# Tuning an antibody against the OST-type domain of Tudor domain-containing protein 7

The target is the HTH OST-type domain of Xenopus laevis Tudor domain-containing protein 7: PKDELKEKISTILTKYSNGLWYHALPKVFEDMFKQKLPIEAFNLDSLTDICTVDLISEEPFKAILYGKS

The starting binder is an antibody Fv: VH: EVQLLESGGGLVQPGGSLRLSCAASGFNVGEVEMSWVRQAPGKGLEWVSSIFPGDGLEYYADSVKGRFTISRDNSKNTLYLQMNSLRAEDTAVYYCARLSPERIGGRWQDGVWGQGTTVTVSS VL: QAVLTQPASLSASPGASASLTCTLRSGINVGAYYVYWYQQKPGSPPQYLLRYKSDSNKQQGSGVPSRFSGSKDASANAGILLISGLQSEDEADYYCMIHLIAIAVFGGGTKLTVL

The predicted pose of the binder on its target:
Amino acid sequence: PKDELKEKISTILTKYSNGLWYHALPKVFEDMFKQKLPIEAFNLDSLTDICTVDLISEEPFKAILYGKS
Amino acid sequence: EVQLLESGGGLVQPGGSLRLSCAASGFNVGEVEMSWVRQAPGKGLEWVSSIFPGDGLEYYADSVKGRFTISRDNSKNTLYLQMNSLRAEDTAVYYCARLSPERIGGRWQDGVWGQGTTVTVSS
Amino acid sequence: QAVLTQPASLSASPGASASLTCTLRSGINVGAYYVYWYQQKPGSPPQYLLRYKSDSNKQQGSGVPSRFSGSKDASANAGILLISGLQSEDEADYYCMIHLIAIAVFGGGTKLTVL
């Protein structure tokens, strides 16, 4: 469940090693896994458990996501 | 002055097509997230589609996916919504919006909505 | 279950306060989101009011009176729009919105009557 989601996001971010825009994650996830990104995965706190978040702007929220080492 | 002005609405039969336009002034539509939001008569607001700055990624509500296409022309500072295979339930006022406030050119600009353009899908 | 739930209507007296709630679906934690608020008067487009994540992360629209404010009730998993010192011109429909990453989701709206 959550572990499976973490693996999928890690797989995406391994492919996007130069970073992935936060707003692009739903599109890339659906393209790669042919399923919608589960809404339950998406509060900002749980996102930092999965990946490194490079904050570009707090208002409006803009960030680049990287895989954790 | 920051403004959004929609046009292109009208009466159309089911299965028909319309193209909505949204002329923007006071900011560049290619630099911010832009959205279409609709409101059926007597109903609430429904997000339809958004397009993101830079990469131009497009997102759609499930109810319109495959039938509607959002786009922009940065040289005309204009946002578009191409609506195909229209249905009665698409009848609504369509608003062009920058839903979030943005810091643009060192200045804070609030979220902004256009006045709306009415689409009626009826036999 | 709807992502955002707002009561359909609310009435309050002039000079009183109205507390408009926007409840997020179970599994979507209000603490992680900016809650956006919009006002819509009859025959007019919506207008942006404010957004709120926390007291240190909030933004009020220019020209929006200070009697409008945002907050959250974490135990109810809800965003709150508080309107104090109610005036007759505050009678309107009020919508909340959140971004689920790249998409926007609106609540069903609350019709506020001032009488």

The prefixes H: and L: mark the binder's heavy and light chains, and target residues carry none. Numbering is sequential along each chain.

The site spans helices and loops. At the start, CDR-H2 meets H23, A24, P26 and K27, while CDR-L1 and CDR-L3 cover the hydrophobic I39 and F42. Both chains reach a charged loop running from E58 to K62.

All structures and outcomes here are computed predictions, untested by experiment. Each design is compared with its parent, the best design so far.

## Design 1

Problem: Is the predicted effect of L:A32T on affinity positive, negative, or null?

Solution: Null, so the parent stays. In CDR-L1, alanine rests against N43, which the branched, more polar threonine only grazes. L:Y33 loses its hydrogen bond to the F42 backbone while L:K53 gains a salt bridge to E58, and such shifts may cancel.

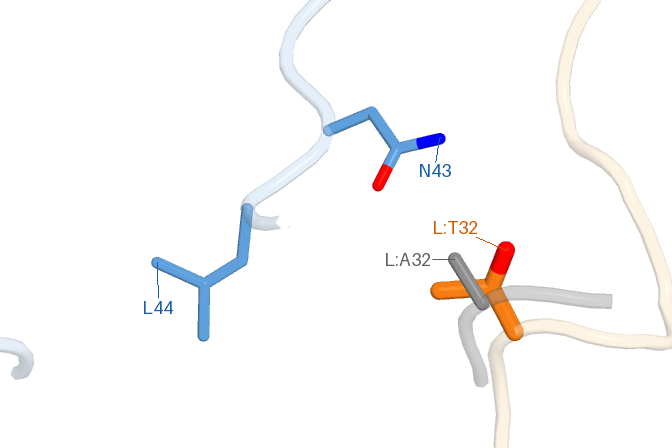
L:A32T with N43 and L44, showing the old side chain in gray, the new in orange and target residues in blue. Throughout, dashed lines are the polar contacts of just the one model drawn; the description keeps to bonds found in a majority of the models.

## Design 2

Problem: What is the modelled effect of H:L57I on binding?

Solution: Positive, and this design becomes the parent. Both side chains lie against A24 and K27 from CDR-H2. Isoleucine branches nearer the backbone and may fit this helical surface better. Elsewhere, L:A102 gains contact with H23 and L:Y34 loses a hydrogen bond to E58.

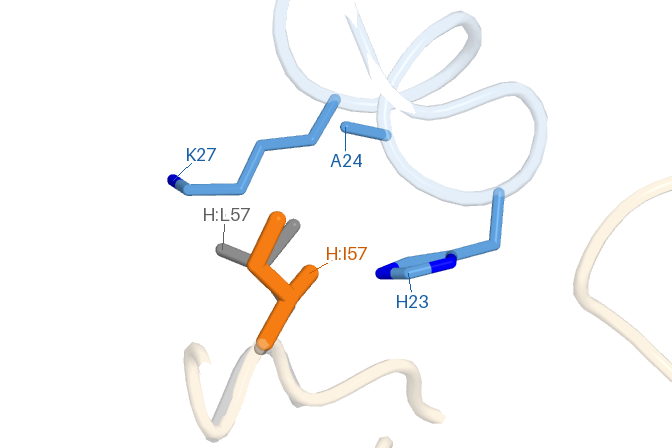
H:L57I with H23, A24 and K27.

## Design 3

Problem: In which direction does L:A102S push predicted binding?

Solution: Nowhere; it stays put, and so does the parent. This CDR-L3 residue touches H23 as alanine and P26 as serine. Serine adds only a hydroxyl, and seems small enough to trade neighbours without cost.

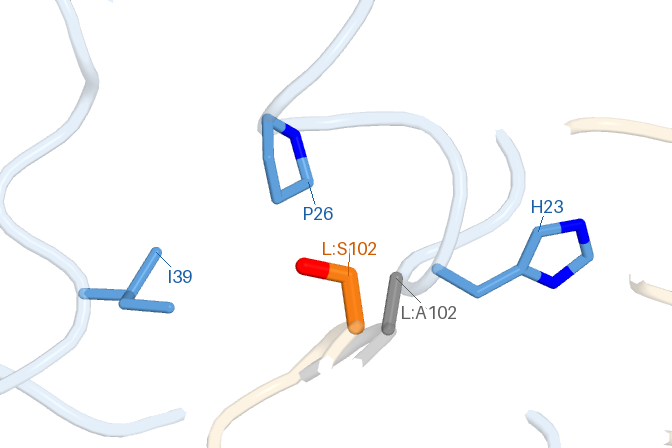
L:A102S with H23, P26 and I39.

## Design 4

Problem: Which is expected to bind more tightly, the H:G105R variant or the parent?

Solution: Neither; they look equivalent, and glycine remains. Neither residue makes lasting contact with the target from this CDR-H3 position, so the added positive charge apparently finds no partner.

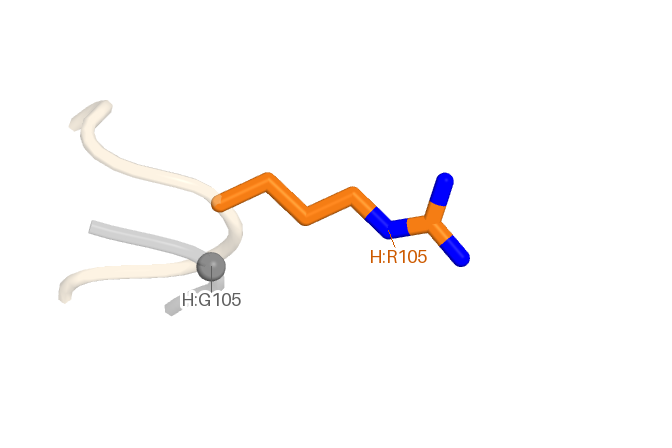
H:G105R, with no target residue near enough to draw.

## Design 5

Problem: Is the H:P101Y variant predicted to be the better binder?

Solution: No, it is predicted worse and is dropped. Proline in CDR-H3 just brushes P60, whereas tyrosine lies against E59. Although L:Y33 gains contact with N43, L:L100 loses I39. Proline restricts the backbone, so it may matter chiefly for the shape it gives the loop.

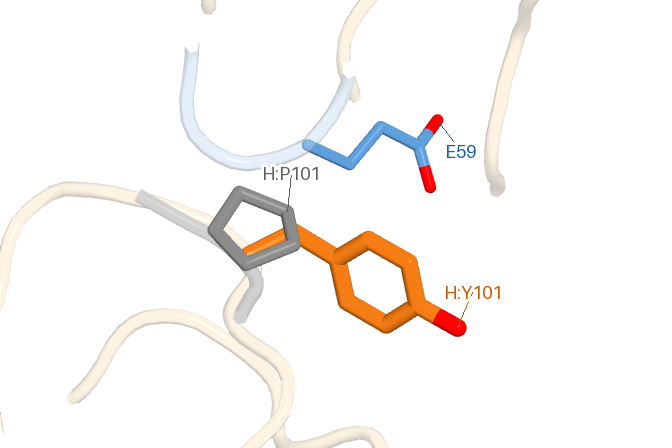
H:P101Y with E59.

## Design 6

Problem: With L:Y36H, is modelled binding tightened or loosened?

Solution: Seemingly neither, and the parent stands. The CDR-L1 tyrosine only skims E59, and the smaller histidine has no consistent target contact. There is probably little to lose at this position.

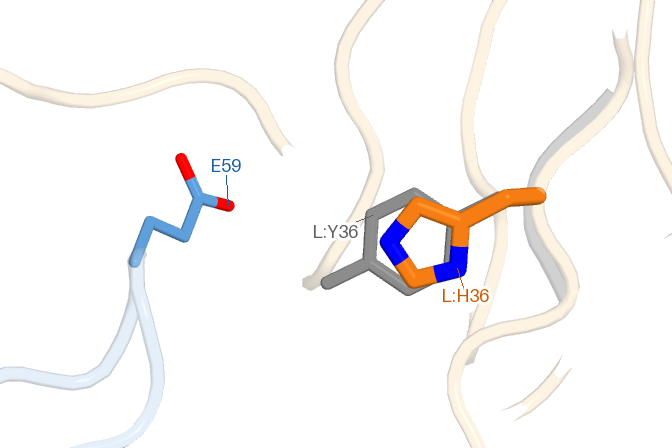
L:Y36H with E59.

## Design 7

Problem: Is the computed effect of H:E102Y on affinity positive, negative, or null?

Solution: Null, so glutamate stays. Tyrosine preserves this CDR-H3 position's contact with P60 but gives up the salt bridge to K62. A new hydrogen bond between the backbones of H:R103 and E59 may compensate, or the bridge may contribute little.

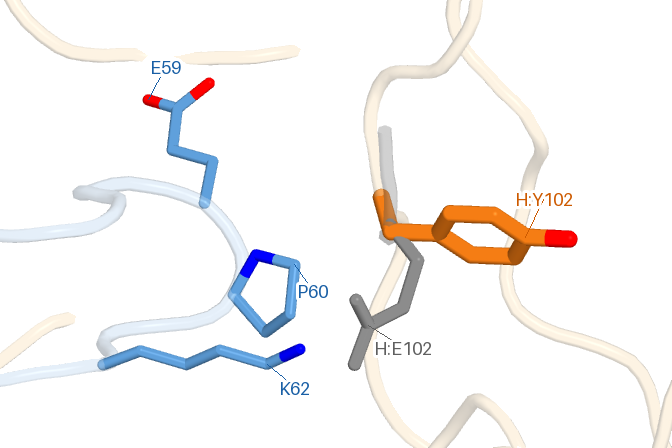
H:E102Y with E59, P60 and K62.

## Design 8

Problem: What is the predicted effect of H:I57V on binding?

Solution: Neutral, and isoleucine is retained. Valine, one carbon smaller, keeps K27 and touches H23 in place of A24. It shares isoleucine's branching next to the backbone, which suggests that this shape is what sets both apart from leucine.

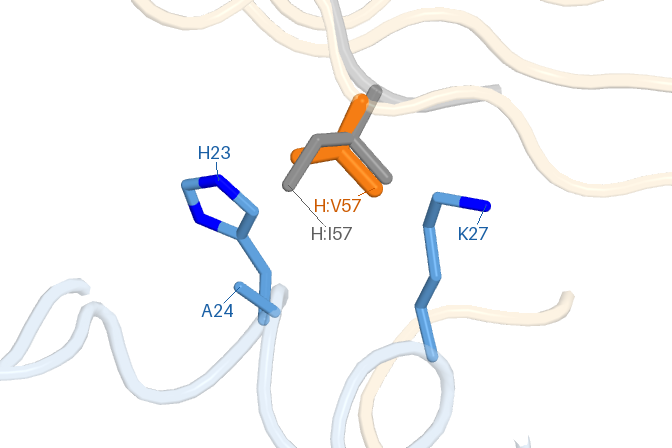
H:I57V with H23, A24 and K27.

## Design 9

Problem: In which direction does L:A102Y push modelled binding?

Solution: Downward, and steeply, so the change is discarded. Alanine sits against H23, while tyrosine extends to P26 and I39. H:I57 loses K27 and H:W108 loses E59, despite new light-chain bonds to E58 and E59. Since serine is tolerated here, bulk is the likely problem: the ring may force the surrounding interface to shift.

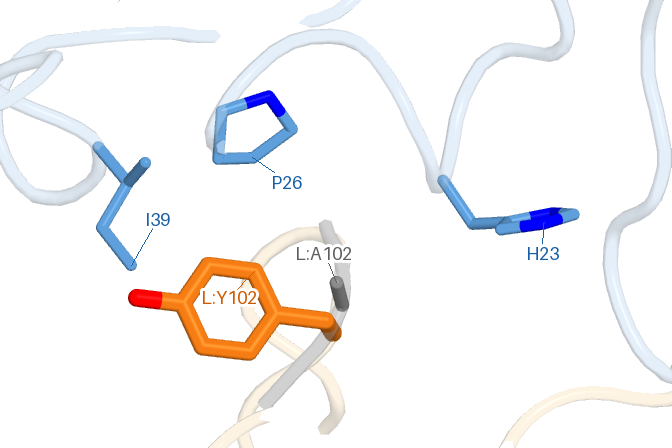
L:A102Y with H23, P26 and I39.

## Design 10

Problem: Compare the L:Y33F variant with the parent: which is predicted to bind more tightly?

Solution: Neither, so the parent is kept. Removing the hydroxyl costs this CDR-L1 residue its hydrogen bond to the F42 backbone, but the remaining ring settles against F42. Nonpolar contact plausibly makes up for the lost bond.

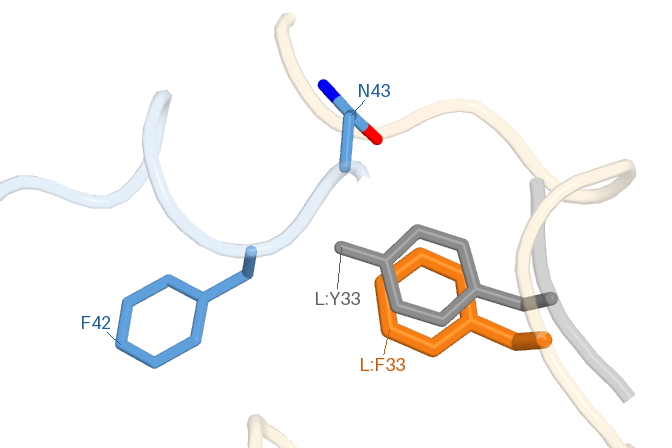
L:Y33F with F42 and N43.

## Design 11

Problem: Is the L:K53Y variant predicted to be the better binder?

Solution: No, it is predicted comparable, and the parent remains. Neither lysine nor tyrosine engages the target steadily from this CDR-L2 position, and exchanging the charge for a ring leaves the other contacts as they are.

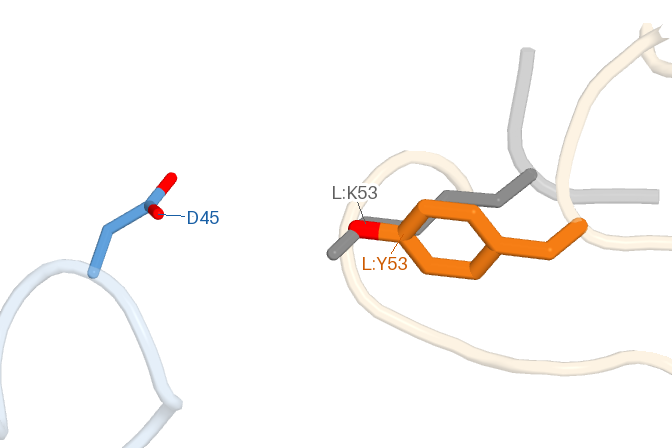
L:K53Y with D45.

## Design 12

Problem: With H:I57Q, is predicted binding tightened or loosened?

Solution: Slightly loosened, by the look of it, so isoleucine stays. Glutamine holds on to K27 but not A24. H:Y59 also loses its hydrogen bond to the K27 backbone, and L:R51 its salt bridge to E59. Valine gives up A24 without penalty, so glutamine's polarity and flexibility, or these other losses, are likelier causes.

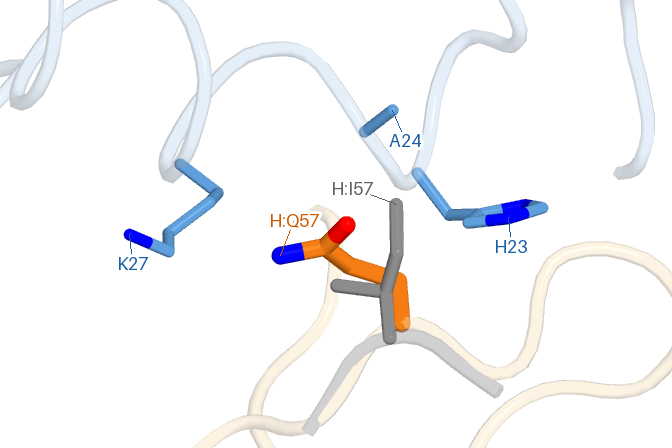
H:I57Q with H23, A24 and K27.

## Design 13

Problem: Is the expected effect of H:E31Y on affinity positive, negative, or null?

Solution: Negative, and the change is left behind. The CDR-H1 glutamate only just reaches K62, and tyrosine finds no regular partner. Longer-range attraction to that lysine may be lost, but the contacts do not clearly explain the result.

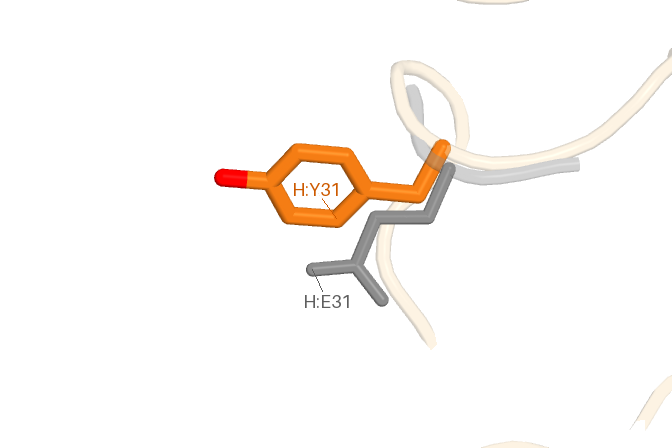
H:E31Y, with no target residue close enough to show.

## Design 14

Problem: What is the computed effect of L:L100Y on binding?

Solution: Negative, and strongly so; leucine stays. In CDR-L3, leucine leans on I39, whereas tyrosine touches both I39 and F42, and hydrogen bonds appear elsewhere. These gains do not explain the drop. Perhaps the rigid ring and its hydroxyl fit this hydrophobic patch only with strain.

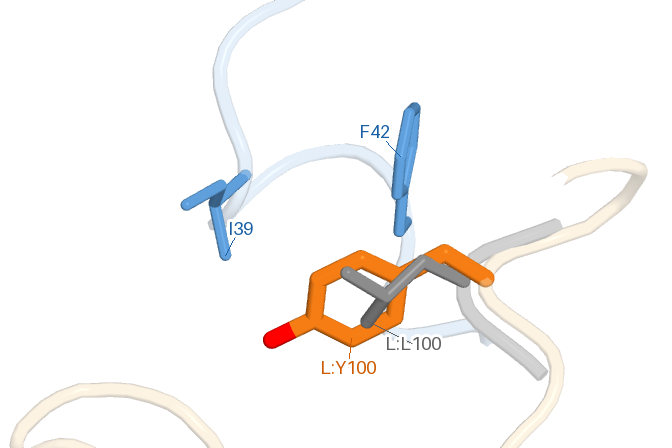
L:L100Y with I39 and F42.

## Design 15

Problem: In which direction does L:K53R push predicted binding?

Solution: Slightly upward, making this the new parent, with H:L57I carried along. Lysine has no stable target contact, while arginine just reaches D45. Its longer side chain and more widely spread positive charge may offer that aspartate an attraction that neither lysine nor tyrosine supplies.

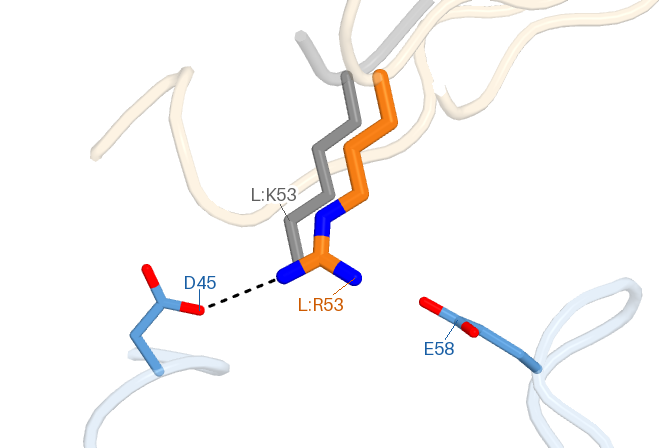
L:K53R with D45 and E58.

## Design 16

Problem: Which is modelled to bind more tightly, the H:F52Y variant or the parent?

Solution: Neither; they look equivalent, and phenylalanine is kept. Both rings rest on H23 from CDR-H2. The aromatic surface seems to supply the contact, with the hydroxyl adding little.

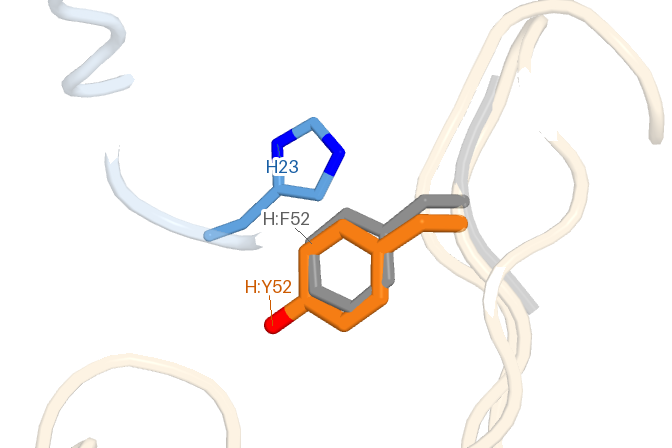
H:F52Y with H23.

## Design 17

Problem: Is the L:A32I variant predicted to be the better binder?

Solution: No, it is predicted worse and is set aside. Alanine touches L44 in this parent, while isoleucine meets N43. L:I101 loses F42, and L:N57 loses a hydrogen bond to E58. Threonine is tolerated in an earlier parent, so isoleucine may be too large or too hydrophobic for a place beside the polar N43.

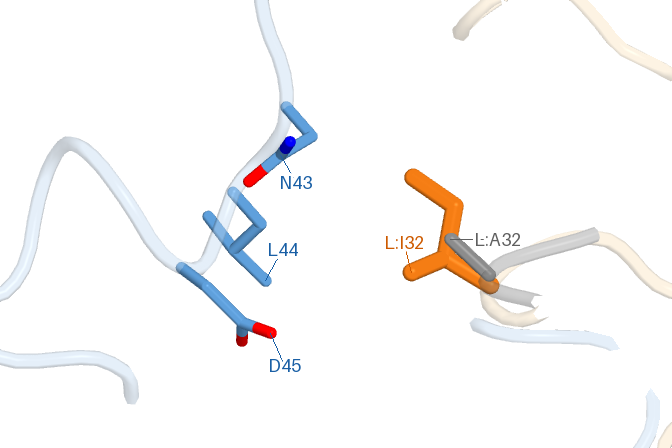
L:A32I with N43, L44 and D45.

## Design 18

Problem: With H:E33V, is computed binding tightened or loosened?

Solution: Tightened, by the look of it, and this becomes the parent. The CDR-H1 glutamate has no steady partner on the target, but valine nestles against F61, and L:H99 now meets that ring too. Replacing a charge with nonpolar surface probably suits F61 well enough to outweigh contacts lost at E58 and E59.

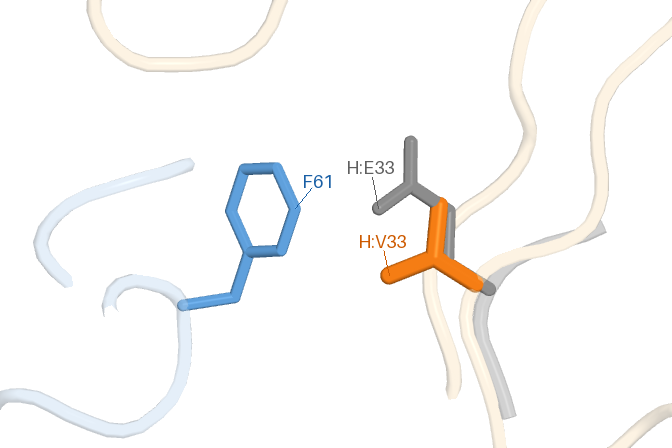
H:E33V with F61.

## Design 19

Problem: In this parent, is the predicted effect of L:A102S on affinity positive, negative, or null?

Solution: Null, so alanine stays. Serine again exchanges H23 for P26. H:V33 gains P60 while L:H99 loses F61, and the rearrangements appear to balance.

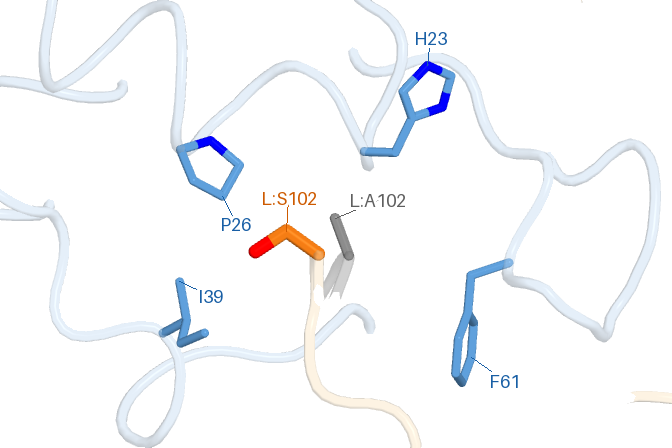
L:A102S with H23, P26, I39 and F61.

## The best design and what the target wants

The best design is design 18, carrying H:E33V, H:L57I and L:K53R: VH: EVQLLESGGGLVQPGGSLRLSCAASGFNVGEVVMSWVRQAPGKGLEWVSSIFPGDGIEYYADSVKGRFTISRDNSKNTLYLQMNSLRAEDTAVYYCARLSPERIGGRWQDGVWGQGTTVTVSS VL: QAVLTQPASLSASPGASASLTCTLRSGINVGAYYVYWYQQKPGSPPQYLLRYRSDSNKQQGSGVPSRFSGSKDASANAGILLISGLQSEDEADYYCMIHLIAIAVFGGGTKLTVL

It is predicted to bind far better than the start, and its interface is modelled with confidence.

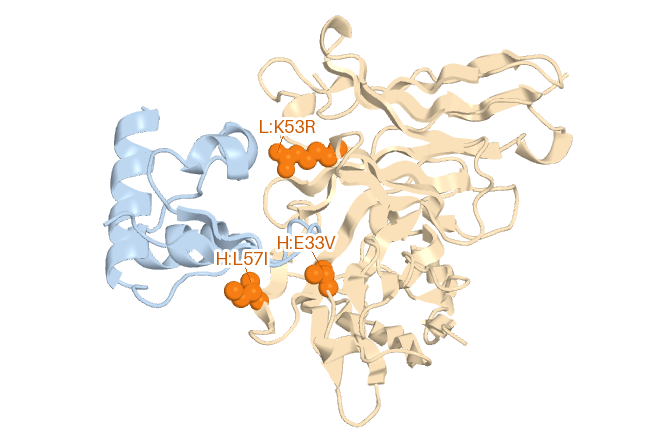
The whole final complex, with the target pale blue, the binder pale orange and the side chains from H:E33V, H:L57I and L:K53R as orange spheres.

The predictions favor compact, nonpolar side chains at the main contacts. The helix around H23 takes an aromatic ring at H:52, hydrogen bonds from H:D55 and H:Y59, and isoleucine or valine at H:57. F61 suits valine at H:33, joined by H:F52 and L:H99. I39 is covered by the aliphatic L:L100, L:I101 and L:I103, with alanine or serine at L:102.

Complementary charges complete the interface. In the final model, L:R53 forms a salt bridge with D45, L:R25 with E40, L:R51 with E59, H:D62 with K36 and H:E102 with K62, although tyrosine can replace H:E102 without predicted cost in an earlier parent.

Above all, the predictions argue against tyrosine at L:100 or L:102. They also disfavor isoleucine at L:32, tyrosine in place of H:P101 or H:E31 and, mildly, glutamine at H:57. On this target, a larger side chain can touch more residues and still lower predicted affinity.